# A minibinder on the surface of phosphopantetheine adenylyltransferase

The surface covered by the binder was a largely hydrophobic helical face, bordered by loops and charged side chains. It belonged to bacterial phosphopantetheine adenylyltransferase, an enzyme of coenzyme A biosynthesis. All structures and binding effects described here were predicted by computation, not measured in a laboratory.

Target sequence: MDKVIYPGTFDPITRGHEDLIQRASRLFDQVVVAVAANSGKSPCFSLEERVEMARAVLAEYANVEVTGFSGLLMEFTRQQQAHVIVRGLRAVSDFEYEFQLAGMNRSLYPDVETIFLTPSEQYMFISATIVREIARLGGDASKFVHPLVAERLYEKRKK

Starting binder, 65 residues: SFTYKDVFQKLYYEQGLMKFLKSKNPKVMKALAELEELLEAGEDDSPEEVEKFHKKMVKIFEEAR

Predicted complex (target, then binder):
């Protein structure tokens, strides 16, 4: 079986990400969780922190590795000698965007395929954006993230 | 409201994004990497900041024609 790339910012990794990564780890021989170096203008965590948290959270999966990357995803995918991108598809409203993004990626790297996984019902509405917002407002995000991540979110709020 | 997904859609339909992907223009590829990062972050800036970014992207694409 092939090595697949599961890309994202993971700022932070959520229970929704864990769900999709677990399912990918059962379908493919090797999963590379590719953490984008830049996560927008106001990242909650540095690249190093995001990679460290993802590695700790995903340590139980023998066939999952975590790697930071910068630049175009398709250049990273080529460097990894991978030919499959796995993305989460949470809502019908995202379908047109995801369809066009997959088309762009194939034009950049003709040998690539994009595979979509849909989340389990209980994780369908979890996103890192919601987690960051809850934390920014002083709320409790512990139901949406691994305990290690919840601890790191709490430490960001201290002081 | 105006989002980075809206920027992507406008580049796709109005600027012919797919035609530019055959180009080896470094400025276009760098601009796409920037947009890709903003799309993956899942958060949008103010509509004014997003519109400013959109105008920057259009200028880069037009200059690469």

Binder helices 1 and 2 lay against the target helix bearing Y97, Q100, M104 and L108, while helix 3 reached the neighboring target loops. Each round introduced mutations into the parent sequence, the best design up to that point.

## 1. E37N

Versus the parent sequence, the E37N variant was predicted to be the stronger binder, and it was carried forward. This helix 3 position lost its hydrogen bond to target N38 but stayed packed against it, while binder E43 gained a hydrogen bond to target T129. That exchange did not clearly explain the improvement.

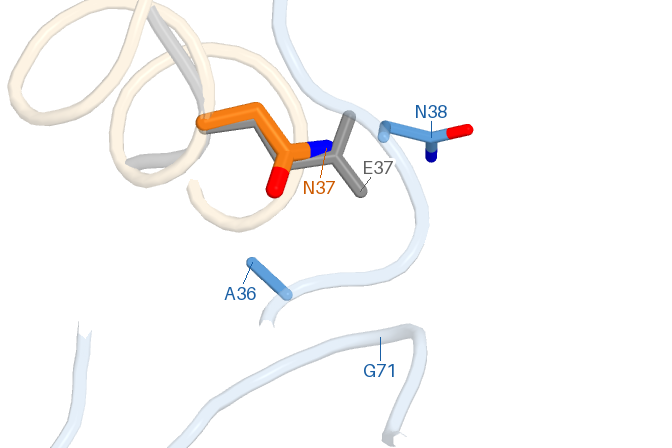
E37N beside target A36, N38 and G71, with the old side chain gray, the new one orange and target residues blue. Only one of the repeated predictions is pictured each time, with dashes for its possible hydrogen bonds; the text counts only contacts that most of the models share.

## 2. M18H and M29F

For M18H with M29F, the prediction was greatly reduced binding, and the parent sequence stood. In helix 2, histidine lost the methionine's packing against target G103 and M104. In helix 3, phenylalanine still met target L72 and L108. Lost packing or an ill-fitting ring could have been responsible.

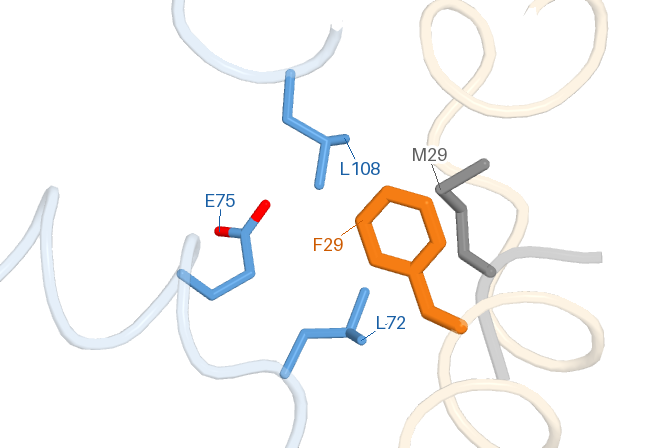
M29F with target L72, E75 and L108.

## 3. K5R and D44E

Given K5R and D44E, the variant was expected to roughly equal the parent sequence in binding, and it was not adopted. Arginine preserved the salt bridge to target D94 and the packing against Y97. The loop glutamate gave up aspartate's salt bridge to target R132 and only grazed K41 and S42, suggesting that this bridge was dispensable.

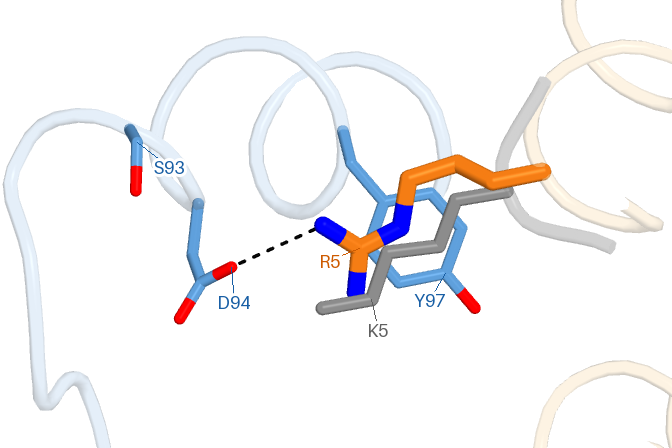
K5R with target S93, D94 and Y97.

## 4. K5R, L17I and E36L

With K5R, L17I and E36L, the computed change in binding was a large decrease, and the set was dropped. Binder positions 5 and 17 kept their partners. Leucine 36, however, left target L72 and L73 for M104 and could not replace glutamate's hydrogen bond to the L73 backbone, a plausible but unisolated cause.

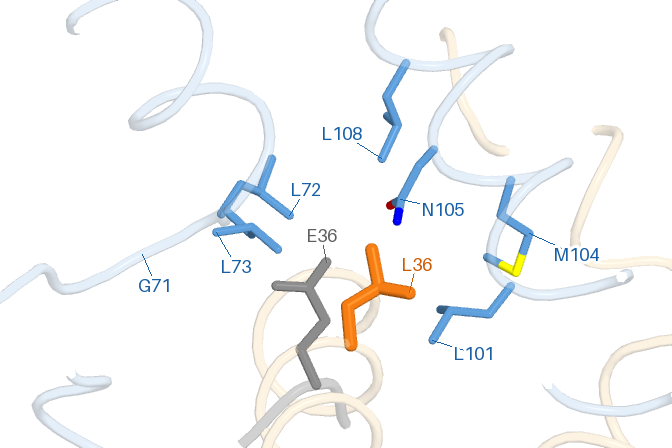
E36L with target L72, L73, M104 and their neighbors.

## 5. M29K

M29K was predicted to weaken binding greatly, so methionine stayed. Lysine traded packing against target L72 and L108 for a salt bridge with E75, and binder F8, M18 and L21 also lost contacts. An ion pair was apparently poor compensation for a nonpolar side chain covering the leucines.

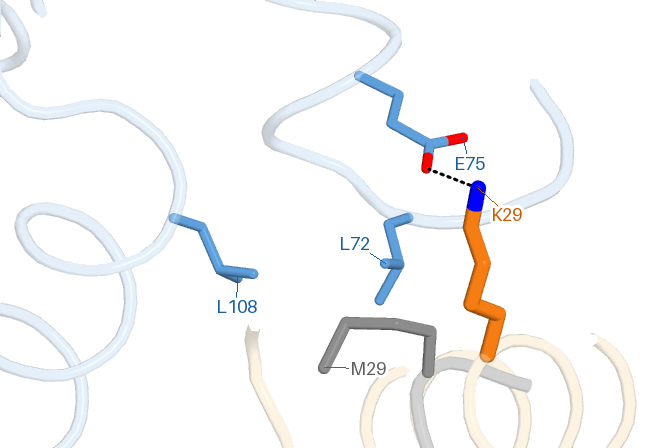
M29K with target L72, E75 and L108.

## 6. E40I

Modeling suggested that, upon E40I, the binder retained about the same affinity, and the parent sequence was kept. This helix 3 position exchanged a salt bridge with target R87 for packing against G8. Either the bridge contributed little or the new contact offset its loss.

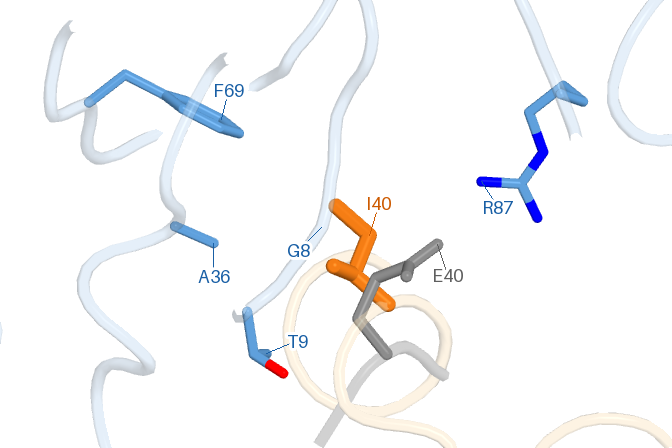
E40I with target G8, T9, A36, F69 and R87.

## 7. K5R

Versus the parent sequence, the variant with K5R alone was predicted to be about as good a binder, and it was not retained. Arginine, like lysine, paired with target D94 and lay against Y97. Either long, positively charged side chain seemed to serve.

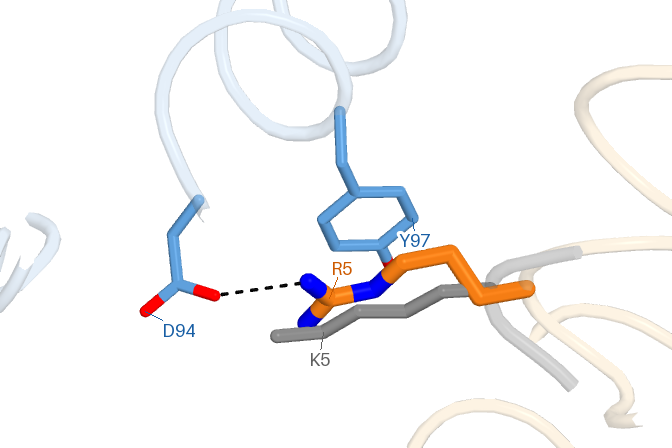
K5R with target D94 and Y97.

## 8. L17F, D44T and D45Y

For L17F, D44T and D45Y, the prediction was essentially unchanged binding, and the parent sequence remained. Phenylalanine kept leucine's contact with target M104. Threonine lost the salt bridge to target R132, while tyrosine packed against target K41, which aspartate had only brushed. Hydrogen bonds elsewhere were both made and broken, so gains and losses may have canceled.

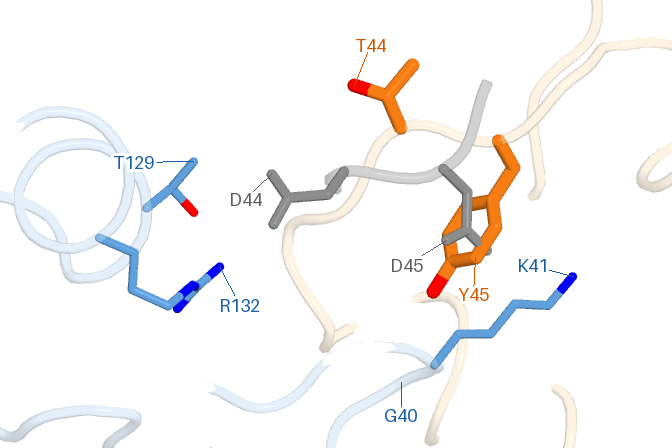
D45Y and D44T with target G40, K41, T129 and R132.

## 9. L17I and M29Y

Given L17I and M29Y, the variant was expected to fall far short of the parent sequence in binding, and it was discarded. The original residues had touched target M104, L72 and L108, but the variant could not be placed reliably, leaving no new contacts to interpret. Round 5 cast suspicion on position 29 without clearing L17I.

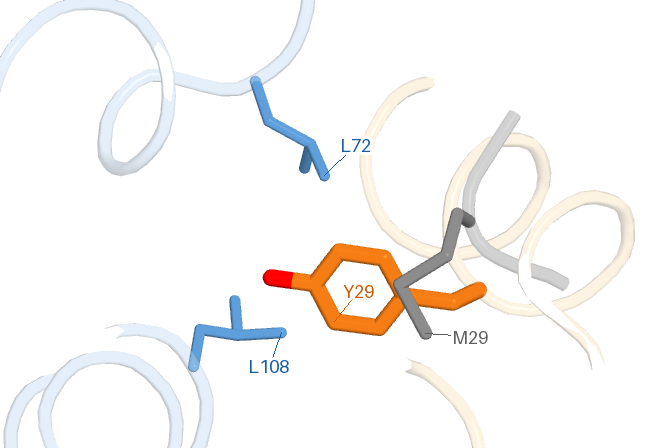
M29Y with target L72 and L108, the variant superimposed on the earlier design's pose.

## 10. E36S, E40I and E43V

With E36S, E40I and E43V, the computed change in binding was an increase, and the variant became the parent sequence. The binder shifted on the target. Serine 36 left target L72 and L73 to hydrogen-bond with N105. Isoleucine 40 packed against target P7 and L73, and a backbone hydrogen bond replaced the salt bridge to R87. Valine 43 traded a hydrogen bond with target T129 for contact with N38.

Binder L32 also reached target L108, and binder N37 engaged target L72 and the G71 backbone. Since E40I alone had been neutral, the gain probably required at least one of its companions.

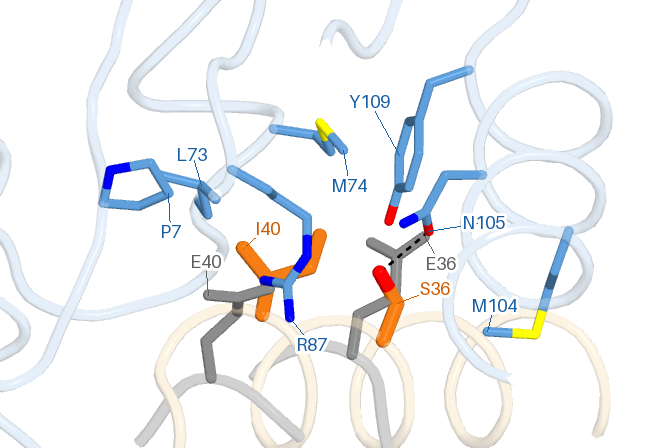
E40I and E36S with target P7, L73, R87 and N105, the old binder superimposed on the new pose.

## 11. Y13A, N37Y and D45Q

Together, Y13A, N37Y and D45Q were predicted to weaken binding sharply, and none was kept. Alanine removed the hydrogen bonds to target E96 and Q100. Tyrosine 37 abandoned the backbone of target G71 and L73 for A36, N38 and F69, whereas glutamine 45 preserved the contacts with target G40 and K41. The first two mutations were therefore the likelier causes.

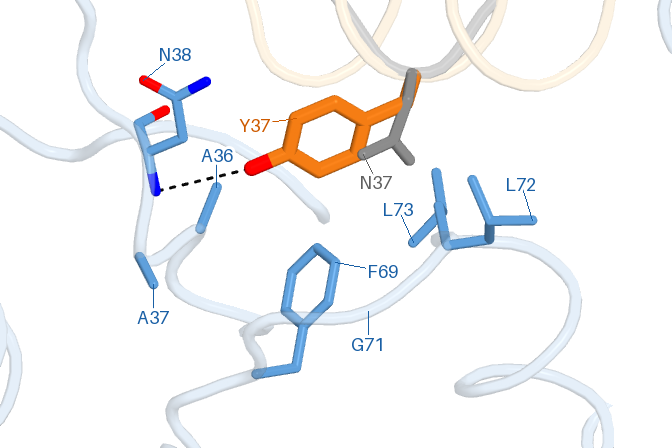
N37Y with target A36, N38, F69, G71 and L73.

## 12. F8W, L32K and E49L

Modeling suggested that, upon F8W, L32K and E49L, the binder lost much affinity, so the parent sequence stood. Tryptophan gained a hydrogen bond to target Q100 but lost contact with L101. Lysine hydrogen-bonded to target S107 while bringing a charge beside nonpolar M104 and L108. Leucine 49 still touched target K41 but forfeited the salt bridge. Any of these could have contributed.

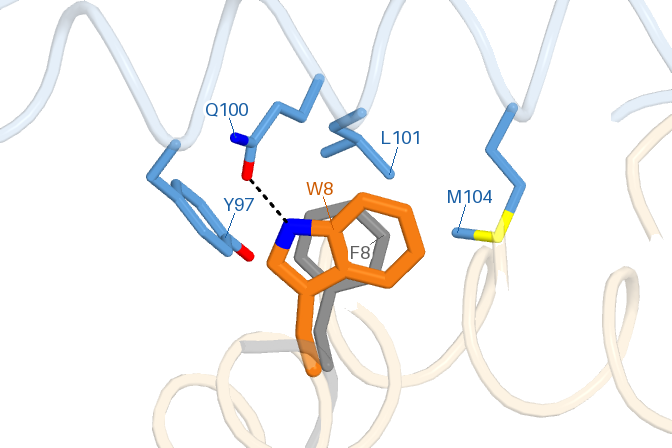
F8W with target Y97, Q100, L101 and M104.

## 13. S36L and I40W

Versus the parent sequence, the variant with S36L and I40W was predicted to be the weaker binder, and it was set aside. Leucine replaced serine's hydrogen bond to target N105 with packing against Y109. Tryptophan bonded to N105 itself and reached beyond isoleucine's partners to target M74, I85, L101 and T114. This broader contact may have come with crowding, or failed to offset the loss of serine.

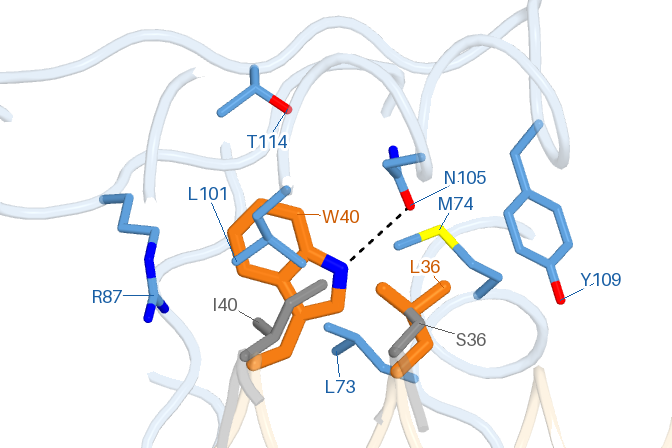
I40W and S36L with target L73, M74, R87, L101, N105, Y109 and T114.

## 14. Q9W

For Q9W, the prediction was little effect on binding, and glutamine was retained. Where glutamine had scarcely reached target Y97, tryptophan lay across E96, Y97 and Q100. Binder F8 lost contact with target L101, however, and binder Y13 lost its hydrogen bond to target Q100. The ring perhaps gained its surface at its neighbors' expense.

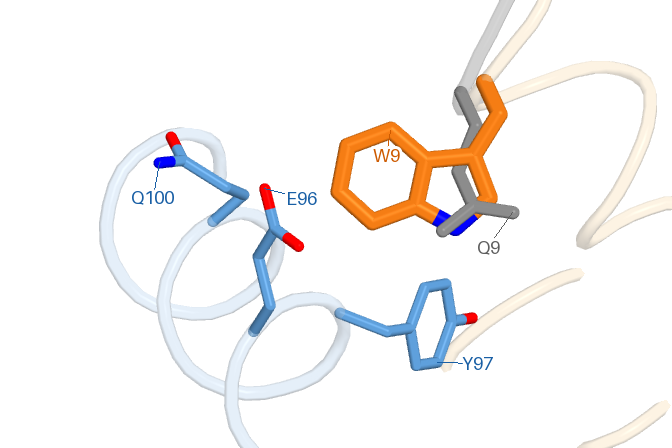
Q9W with target E96, Y97 and Q100.

## 15. K10E and A41L

Given K10E and A41L, the variant was expected to surpass the parent sequence in binding, and both mutations were carried forward. Alanine 41 had made a backbone hydrogen bond with target T9; leucine instead settled against target A36, F69 and L73. Position 10 made no lasting target contact as either residue. Covering the hydrophobic patch was the more evident explanation, although an electrostatic contribution from K10E could not be excluded.

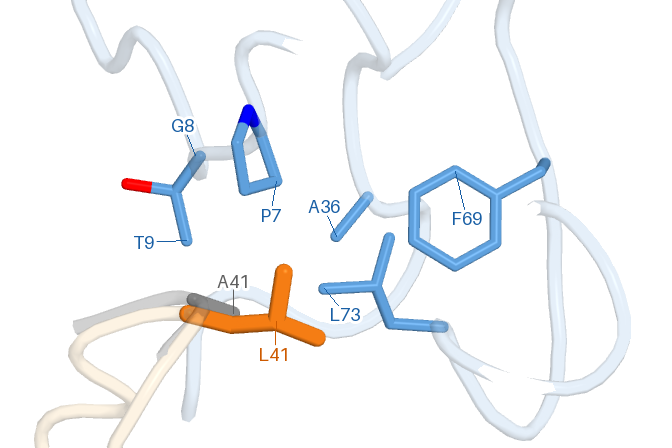
A41L with target T9, A36, F69 and L73.

## 16. K5E and L32K

With K5E and L32K, the computed change in binding was a large decrease, and both were rejected. Glutamate still lay against target Y97 but lost the salt bridge to D94, which it would be expected to repel. Lysine again hydrogen-bonded to target S107 while replacing leucine against M104 and L108. Both charges looked poorly placed, but their effects were not separated.

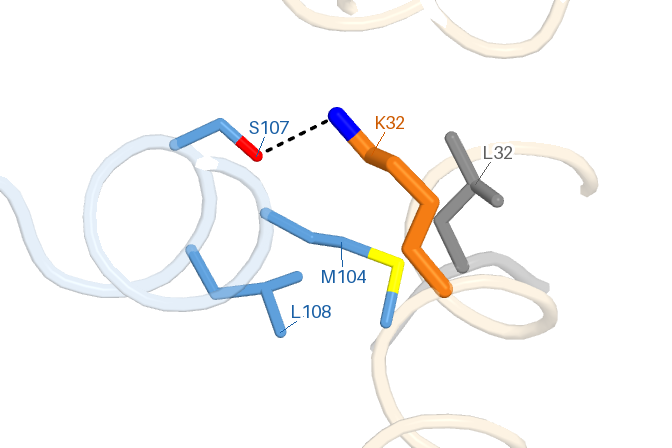
L32K with target M104, S107 and L108.

## The final design and the target's preferences

The best design came from round 15 and carried K10E, E36S, E37N, E40I, A41L and E43V. It was predicted to bind far better than the starting design, with a confidently modeled interface.

Final sequence: SFTYKDVFQELYYEQGLMKFLKSKNPKVMKALAELSNLLILGVDDSPEEVEKFHKKMVKIFEEAR

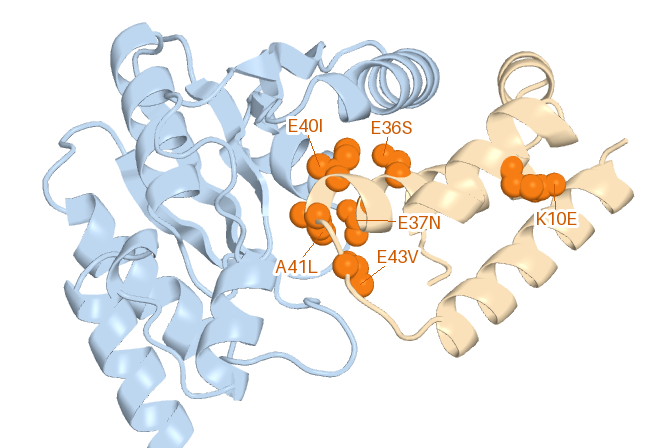
The final complex, with the target pale blue, the binder pale orange and side chains that differ from the start as orange spheres.

The predictions favored a nonpolar cover for target Y97, L101, M104 and L108, supplied by binder F8, L17, L21, M29, L32 and L39. The case for methionine at position 29 was the clearest. They also favored aliphatic residues at binder positions 40 and 41, against target L73 and the adjoining A36 and F69.

Around this core, the preferred design placed a positive residue at position 5 against target D94 and a tyrosine at 13 against target E96 and Q100. Small, neutral polar residues at 36 and 37 hydrogen-bonded to target N105 and to the backbone of G71 and L73, respectively. Binder positions 9, 44 and 45 appeared more tolerant.

The predictions argued against lysine at binder position 29. On the weaker evidence of combined mutations, they also disfavored aromatic rings there, lysine at 32, leucine at 36 and glutamate at 5. No variant with tryptophan at 8, 9 or 40 improved predicted binding, suggesting that this surface rewarded matched size and polarity more than added bulk.